A site crowded with arginines poses a chemical problem: a binder must bury charged groups that water already solvates well, and offer them something in exchange. Bacterial guanylate kinase presents such a site, built largely from loops, and the binder here is a nanobody. Structures and outcomes alike are computed, so every verdict on binding is a prediction from a modeled interface.

Target sequence: MPENPSSLFIVLAGPAGSGKSTLCDRMVAEDPSFSRVVTTTTRPPRPGEVHGVHYHFFSPDEFERRVAAGEFLEWAQVHGKDRGRQYGTLAASVLDPIKAGRNLIMSVDVQGVESFRRAAQTNPLLARHMATVFIVVDHERLVARMRERAQDNEAEIAGRMKTAERELREAHKFDYRIQSRTRDEDFAALQAIIAQVRAKRG

Starting nanobody: QVQLVESGGGLVQAGGSLRLSCAASGFYIHDQYTAWYRQAPGKEREWVAAILGYSGGTKYADSVKGRFTISRDNAKNTVYLQMNSLKPEDTAVYYCYVDYRDDYWGQGTQVTVSA

Co-folded model of the target and the binder:
């Protein structure tokens, strides 16, 4: 399939409370050329879930067979769980839409981004089309956003702030950064990054 | 710590309404498969309604379609079940469920619908 050099795989990360999932939702909603990546799991579908839409639902045997065949860009078994809690991203789930001229976006934690970076070291097509974007949120704003979620106690907020601060220290490893402000400003910044990546690579 | 806390249950007459809430802590419910299940005494737990993961689409069991509405407020990290036109057969303990790399269940809230 012919490669479209302007197609992008945007990997968006940021601390909990950064709004990364909201930005992904908005990008897909406002630009029909963007889709979320459909990842793979060995858990059974829940009522209402559809294979190929919400996840690719594989048996553990099939999942592990494809791992051995090198078909995943990244995968893991959930710590402390059995074979029925494996997750991964098939290379085809990213590269096939890219080859077809689609754009992809996903929100992941910093460990997931590191897995994609590692995969890109041995996959030139992935490396060419992937761009990593980190949402930077200052300390005060992040605490305020966490406190707006009245369900969390102070110990939970403190624990999440520790995780968030560790993740914020990873921002320098990303291709691009968005300094978070309002939702509209953050989305405009994402759109500007996409235009910048296309101009640079195009 | 992942926690799910249901509230809003109680006693209501047939034809009445209740709104259940499930407040989540320890993770963000955005992108997660979120559902309500219910269990009447002596019966198996049954699925009632769900918000499907990332896509946000909603699905309902046939027995509650048109009467119940599931919704989510991401800012409050809370999922709701609006239950209208309640029937005695809706009497059950209602459980919030989230799939966040594992199965997480709330402790349940009792709904009792009197004839």
């Amino acid at each position: 399939m012919p490669e479209n050099p302007s197609s992008l795989f945007i990997v968006l990360a940021g601390p909990a409370g950064s709004g990364k999932s909201t930005l992904c939702d908005r990008m897909v909603a406002e630009d029909p050329s963007f889709s979320r990546v459909v990842t793979t799991t060995t858990r059974p579908p829940r009522p209402g879930e559809v294979h190929g839409v919400h996840y690719h639902f594989f048996s553990p045997d099939e999942f592990e067979r494809r791992v051995a065949a090198g078909e995943f860009l990244e995968w893991a078994q959930v710590h402390g769980k059995d074979r029925g809690r494996q997750y991964g991203t098939l290379a085809a789930s990213v590269l096939d839409p890219i080859k077809a001229g689609r754009n992809l976006i996903m929100s992941v934690d910093v460990q997931g981004v590191e897995s994609f970076r590692r995969a890109a070291q041995t996959n030139p097509l992935l490396a060419r089309h992937m761009a990593t974007v980190f949402i930077v949120v200052d300390h005060e704003r992040l605490v305020a956003r966490m406190r707006e979620r009245a369900q969390d106690n102070e110990a939970e907020i403190a624990g999440r702030m520790k995780t968030a601060e560790r993740e914020l220290r990873e921002a320098h490893k990303f291709d691009y950064r968005i300094q978070s402000r309002t939702r509209d400003e953050d989305f405009a910044a994402l759109q500007a990054i996409i235009a910048q990546v296309r101009a640079k690579r195009g | 710590q992942v926690q799910l806390v249901e509230s809003g249950g109680g006693l209501v007459q047939a034809g009445g309404s209740l709104r259940l809430s499930c407040a989540a802590s320890g993770f963000y419910i955005h992108d997660q498969y979120t559902a309500w299940y219910r269990q009447a005494p002596g019966k198996e737990r049954e699925w009632v309604a769900a918000i499907l993961g990332y896509s946000g689409g909603t699905k309902y069991a046939d027995s509650v379609k048109g009467r119940f509405t599931i919704s989510r407020d991401n800012a409050k990290n809370t999922v709701y079940l609006q239950m209208n036109s309640l029937k005695p057969e809706d009497t059950a303990v209602y459980y919030c469920y989230v799939d966040y790399r594992d199965d997480y269940w709330g402790q349940g809230t009792q709904v009792t619908v009197s004839a």

Numbering runs sequentially along each chain, without an antibody scheme. Every mutation is made in the nanobody's binding loops, CDR1 to CDR3, and each mutant is compared with the parent, the best design so far.

Proline in place of Ala50 and valine in place of Leu52, both in CDR2, leave the predicted interaction about the same. Position 50 still only grazes the target's Pro47, and valine keeps leucine's contact with its Gly48 and His54. A smaller hydrophobic group seems adequate, but the parent stays.

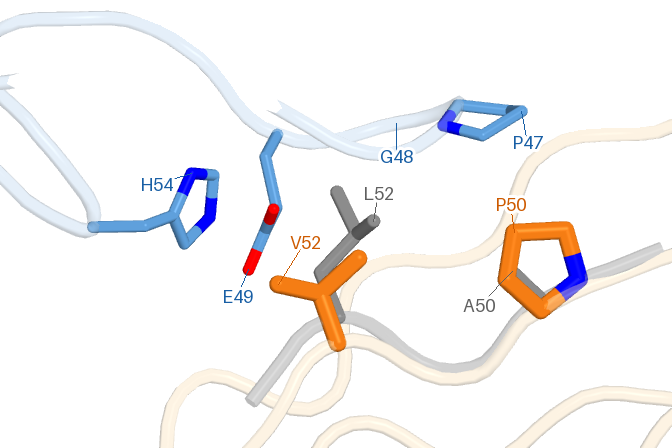
Pro50 and Val52 near the target's Pro47, Gly48 and His54, with old side chains gray, new ones orange and target residues blue. These views use one predicted model apiece and draw its polar contacts as dashes; the text goes by what most predictions agree on, which may be fewer bonds.

Glutamate in place of both Asp99 and Asp102, in CDR3, brings a large predicted loss. Salt bridges to the target's Arg43, Arg85 and Lys81 survive, and Glu99 adds a hydrogen bond to its Tyr87, though the nanobody's His30 and Lys76 lose hydrogen bonds. The local contacts do not explain the drop.

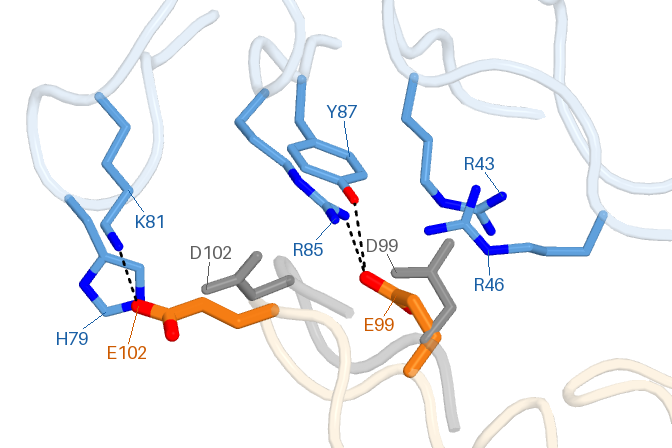
Glu99 and Glu102 among the target's Arg43, Lys81, Arg85 and Tyr87.

Next to the parent, the mutant with phenylalanine in place of Tyr28 in CDR1 and proline in place of Tyr54 in CDR2 is predicted to bind about equally well. Phe28 stays against the target's Ala16, Gly17 and Arg149 but loses the hydrogen bond to Gly17, while Pro54 largely gives up its Arg36. Neither tyrosine appears essential, and the parent is unchanged.

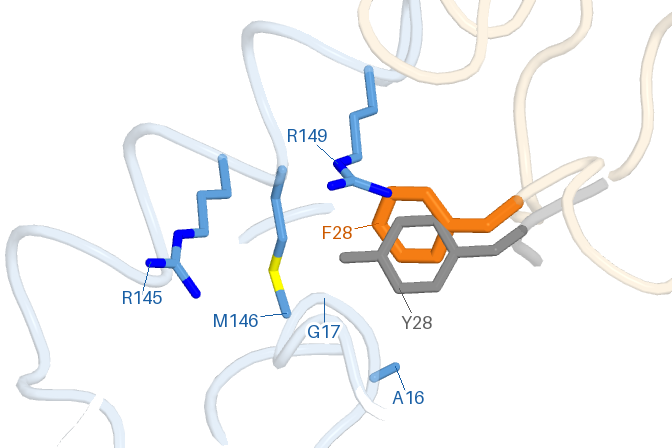
Phe28 beside the target's Ala16, Gly17 and Arg149.

Glutamine in place of Gly26 in CDR1, with threonine in place of Asp99, leaves the modeled hold looser. Gln26 gains a hydrogen bond to the target's Glu156, but neutral Thr99 forfeits the salt bridges to its Arg43 and Arg85, plausibly the greater cost.

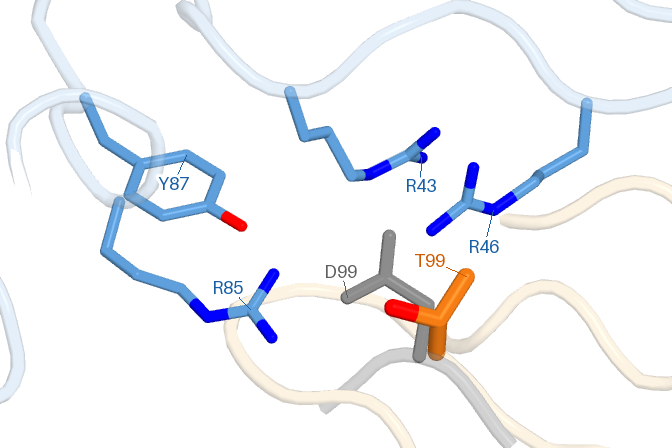
Thr99 near the target's Arg43, Arg46 and Arg85.

With arginine in place of Gly26 and tryptophan in place of Asp31, also in CDR1, predicted affinity falls sharply. No reliable binding arrangement emerges. In the parent, Asp31 bonds to the target's Ser21 and Arg36, and Gly26 lies near its Arg160, so bulk or charge repulsion could be responsible.

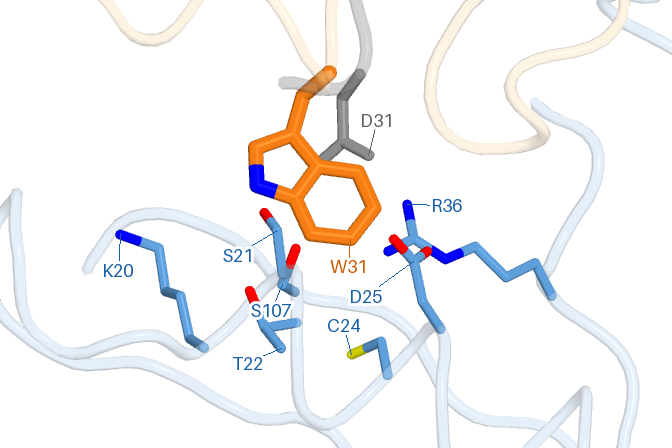
Trp31 laid onto the parent's pose, near the target's Ser21, Asp25 and Arg36.

Glutamate in place of Tyr28, aspartate in place of His30 in CDR1 and glycine in place of Ser55 in CDR2 strengthen the predicted interaction. Glu28 trades ring packing for salt bridges with the target's Arg149 and Arg160. Asp30 stays against the target's Ser21 but loses the hydrogen bond to its Asp25, and Gly55 makes little contact. Charge pairing is an attractive explanation, though the mutations are not separated. This mutant becomes the parent.

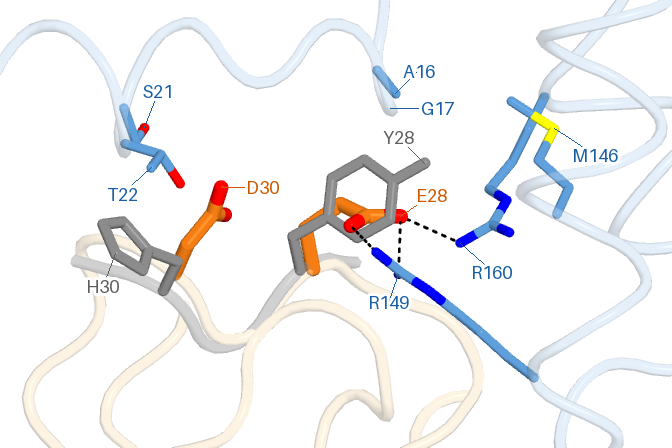
Glu28 and Asp30 with the target's Ser21, Arg149 and Arg160.

For valine in place of Tyr33 in CDR1, glutamine in place of Tyr54 and glutamate in place of Asp102, the computed verdict is a large loss. The model cannot place this mutant with confidence. It removes the rings that lie against the target's Arg46–Glu49 loop and its Arg36 and Tyr55, but the blame cannot be divided.

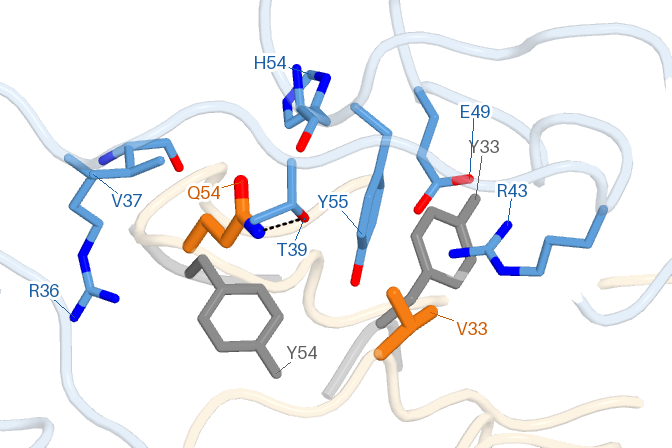
Val33 and Gln54 near the target's Arg36, Arg43, Glu49 and Tyr55.

The mutant with asparagine in place of Asp31, aspartate in place of Leu52 and glutamine in place of Asp99 is predicted to bind far worse. Its placement, too, is uncertain. It neutralizes acids that pair with target arginines and puts a charge at a hydrophobic contact, and either could be costly.

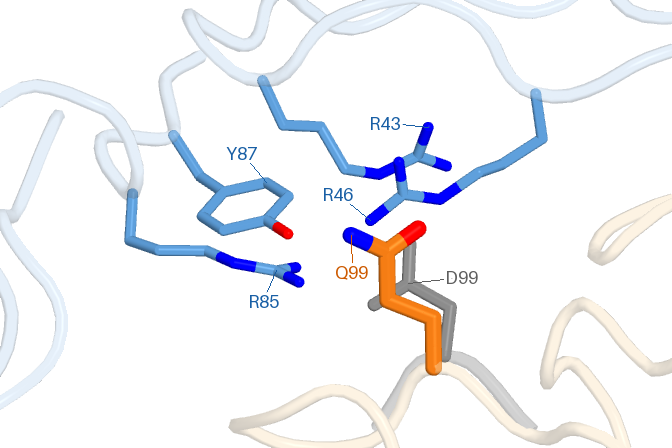
Gln99 laid onto the parent's pose, near the target's Arg43, Arg46 and Arg85.

Valine in place of Asp30, leucine in place of Asp31 and histidine in place of Gly55 loosen the predicted hold. Val30 and Leu31 both touch the target's Ser21, but leucine cannot reproduce the hydrogen bonds to its Ser21 and Ser107 or the salt bridge to its Arg36. His55 reaches the target's Val53 and His54, apparently without making up the difference.

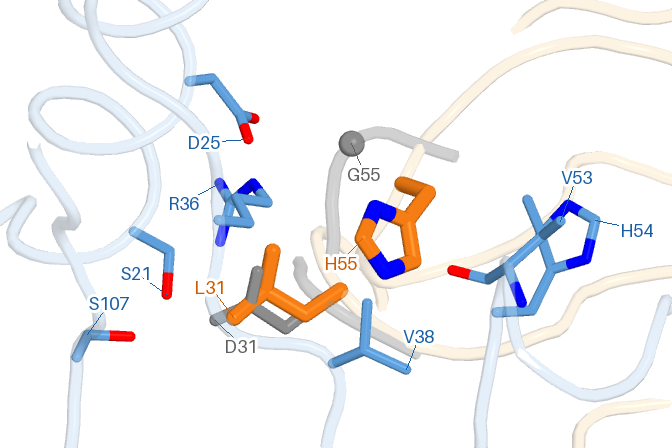
Leu31 and His55 near the target's Ser21, Arg36, Val53 and His54.

When you put isoleucine in place of Gly53 in CDR2 and phenylalanine in place of Tyr54, predicted affinity rises. Glycine has no steady contact, whereas Ile53 settles against the target's His54 and Tyr55. Phe54 keeps the target's Arg36 and exchanges its Tyr55 for His54. Covering this aromatic patch probably helps, even as Glu28 loses its bridge to the target's Arg160. Both mutations carry forward.

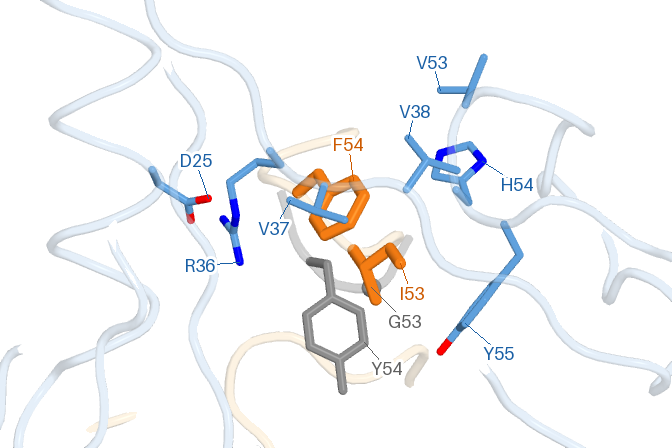
Ile53 and Phe54 with the target's Arg36, His54 and Tyr55.

Threonine in place of Gly57 in CDR2 and leucine in place of Arg101 in CDR3 strengthen the modeled interaction. Arginine's salt bridge to the target's Asp109 gives way to leucine nestling against its Val78 and Tyr87, and Glu28 regains the target's Arg160. Thr57 makes no lasting contact, so the hydrophobic fit is the likelier cause, though an indirect effect remains possible. This is the new parent.

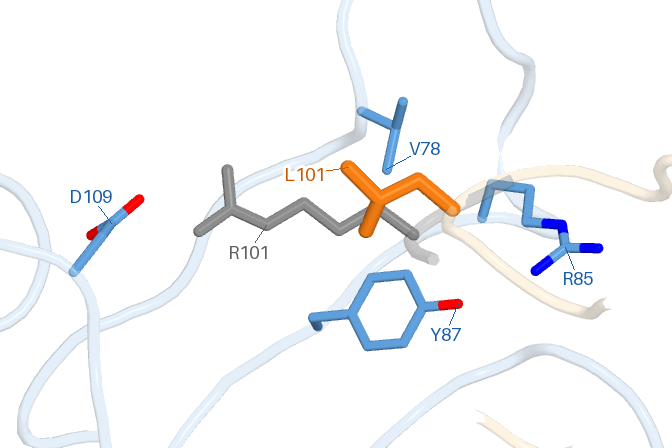
Leu101 among the target's Val78, Tyr87 and Asp109.

Valine in place of Tyr33 with phenylalanine in place of Gly55 gives a large computed loss. Tyrosine lies along the target's Arg46, Pro47 and Glu49 and hydrogen-bonds to the Pro47 backbone, while valine hardly reaches that loop. Phe55 adds contact with the target's Asp25 and Val28, which seems a poor exchange.

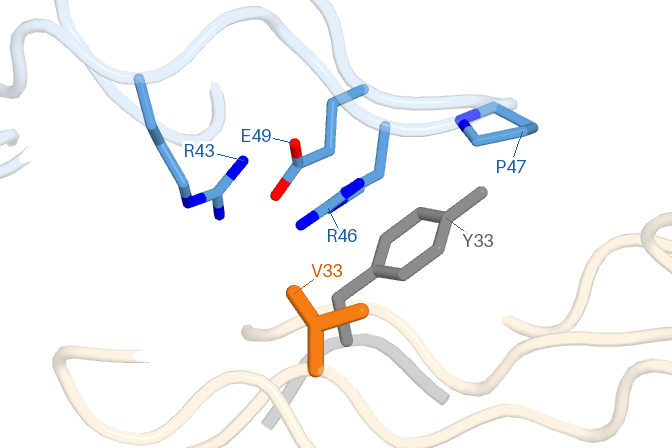
Val33 near the target's Arg46, Pro47 and Glu49.

Next to the parent, the mutant with leucine in place of Tyr33 and glutamine in place of Asp102 is predicted to bind worse. Leu33 retains the target's Arg46 and Glu49 but loses its Pro47. Gln102 swaps the salt bridge with the target's Lys81 for a hydrogen bond to its His79. Either change could contribute.

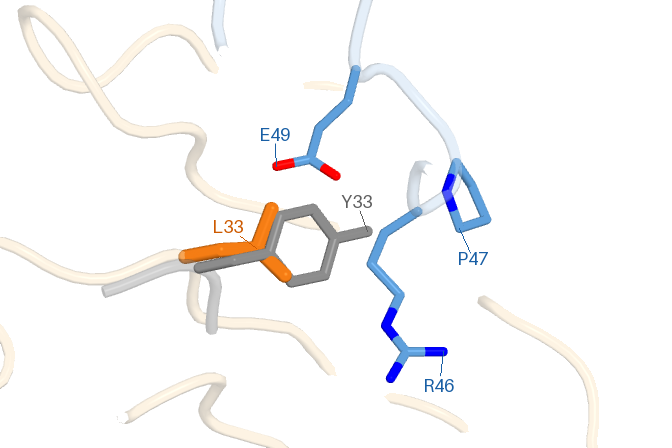
Leu33 beside the target's Arg46, Pro47 and Glu49.

Phenylalanine in place of Asp30 and isoleucine in place of Ala50 leave the expected hold looser. Both turn glancing contacts into fuller ones, Phe30 with the target's helix at Ser21, Thr22 and Asp25, and Ile50 with its Pro47. However, the nanobody's Asp31 and Gly55 lose hydrogen bonds to that helix, suggesting that added bulk can disturb polar neighbors.

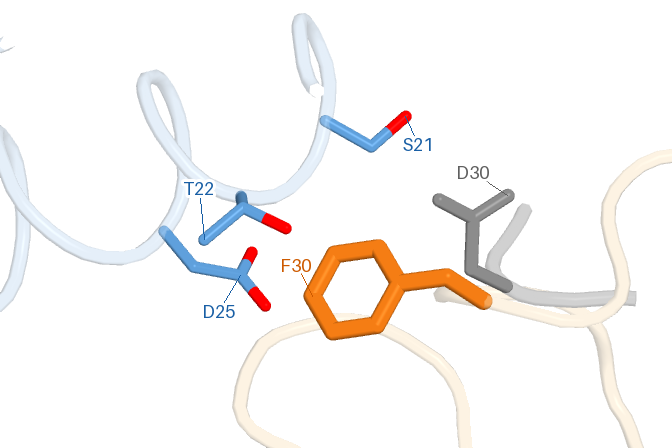
Phe30 against the target's Ser21, Thr22 and Asp25.

With tyrosine in place of Glu28 and asparagine in place of Leu52, predicted affinity falls steeply. The restored tyrosine touches the target's Ala16 but cannot form salt bridges with its Arg149 and Arg160. Asn52 brings a polar group to a formerly hydrophobic contact, hydrogen-bonding to the target's Gly48 backbone. The result fits a preference for acid at 28, without isolating it.

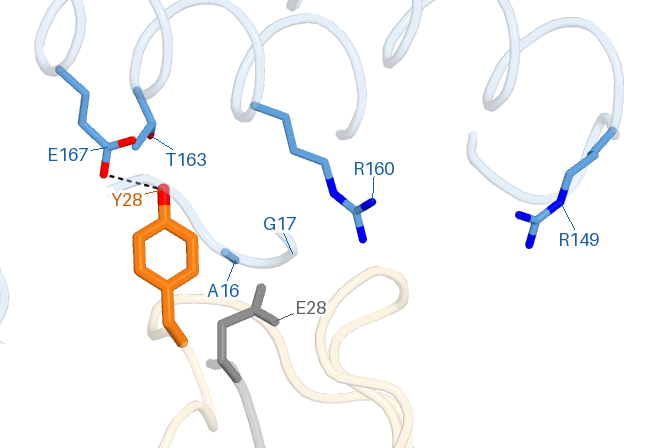
Tyr28 near the target's Ala16, Arg149 and Arg160.

Glutamate in place of Ile53, leucine in place of Phe54 and leucine in place of Lys59 in CDR2 greatly weaken the predicted interaction. The nanobody shifts on the target. Glu53 pairs with the target's Arg43 and Arg46 but approaches its like-charged Glu49. Leu54 only brushes the target's Arg36, while Leu59 gains contact around its Gly48. Tyr33 loses the target's Pro47 and Glu49, so the new contacts seem to come at the expense of established ones.

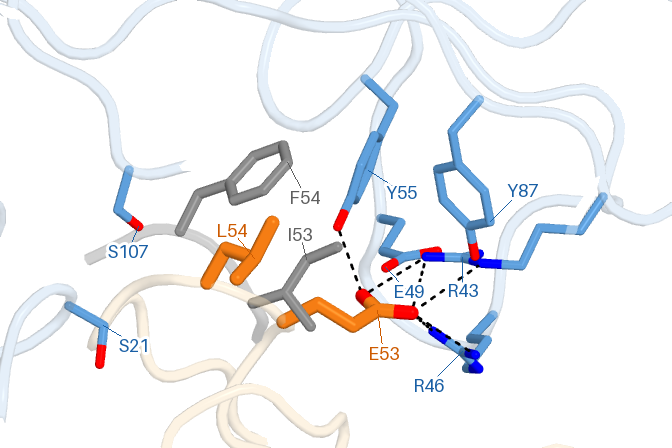
Glu53 and Leu54 near the target's Arg43, Arg46 and Glu49, with the parent laid onto the new pose.

The best design overall carries Glu28, Asp30, Ile53, Phe54, Gly55, Thr57 and Leu101. It is predicted to bind far better than the starting nanobody, with a confidently modeled interface.

Final nanobody: QVQLVESGGGLVQAGGSLRLSCAASGFEIDDQYTAWYRQAPGKEREWVAAILIFGGTTKYADSVKGRFTISRDNAKNTVYLQMNSLKPEDTAVYYCYVDYLDDYWGQGTQVTVSA

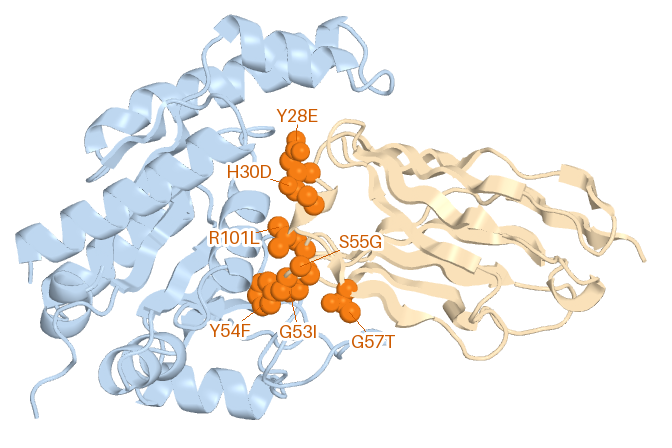
The final complex, with the target pale blue, the nanobody pale orange and side chains that differ from the start as orange spheres.

The predictions favor acids facing this target's basic residues: the nanobody's Glu28 for the target's Arg149 and Arg160, Asp99 for Arg43 and Arg85, Asp102 for Lys81, and Asp103 for Arg46 and Arg85. They also favor keeping the nanobody's Asp31 beside the target's Ser21. Between these polar contacts, they favor Tyr33 along the target's Pro47 loop, hydrophobic side chains at nanobody positions 52 to 54 around the target's His54 and Tyr55, and Leu101 against its Val78 and Tyr87.

They disfavor mutants that neutralize those acids, lengthen Asp99 and Asp102, shrink Tyr33, make position 52 polar, enlarge Gly26 or Gly55, or make position 30 hydrophobic. Because mutations always arrive in groups, each of these preferences is an inference from combinations.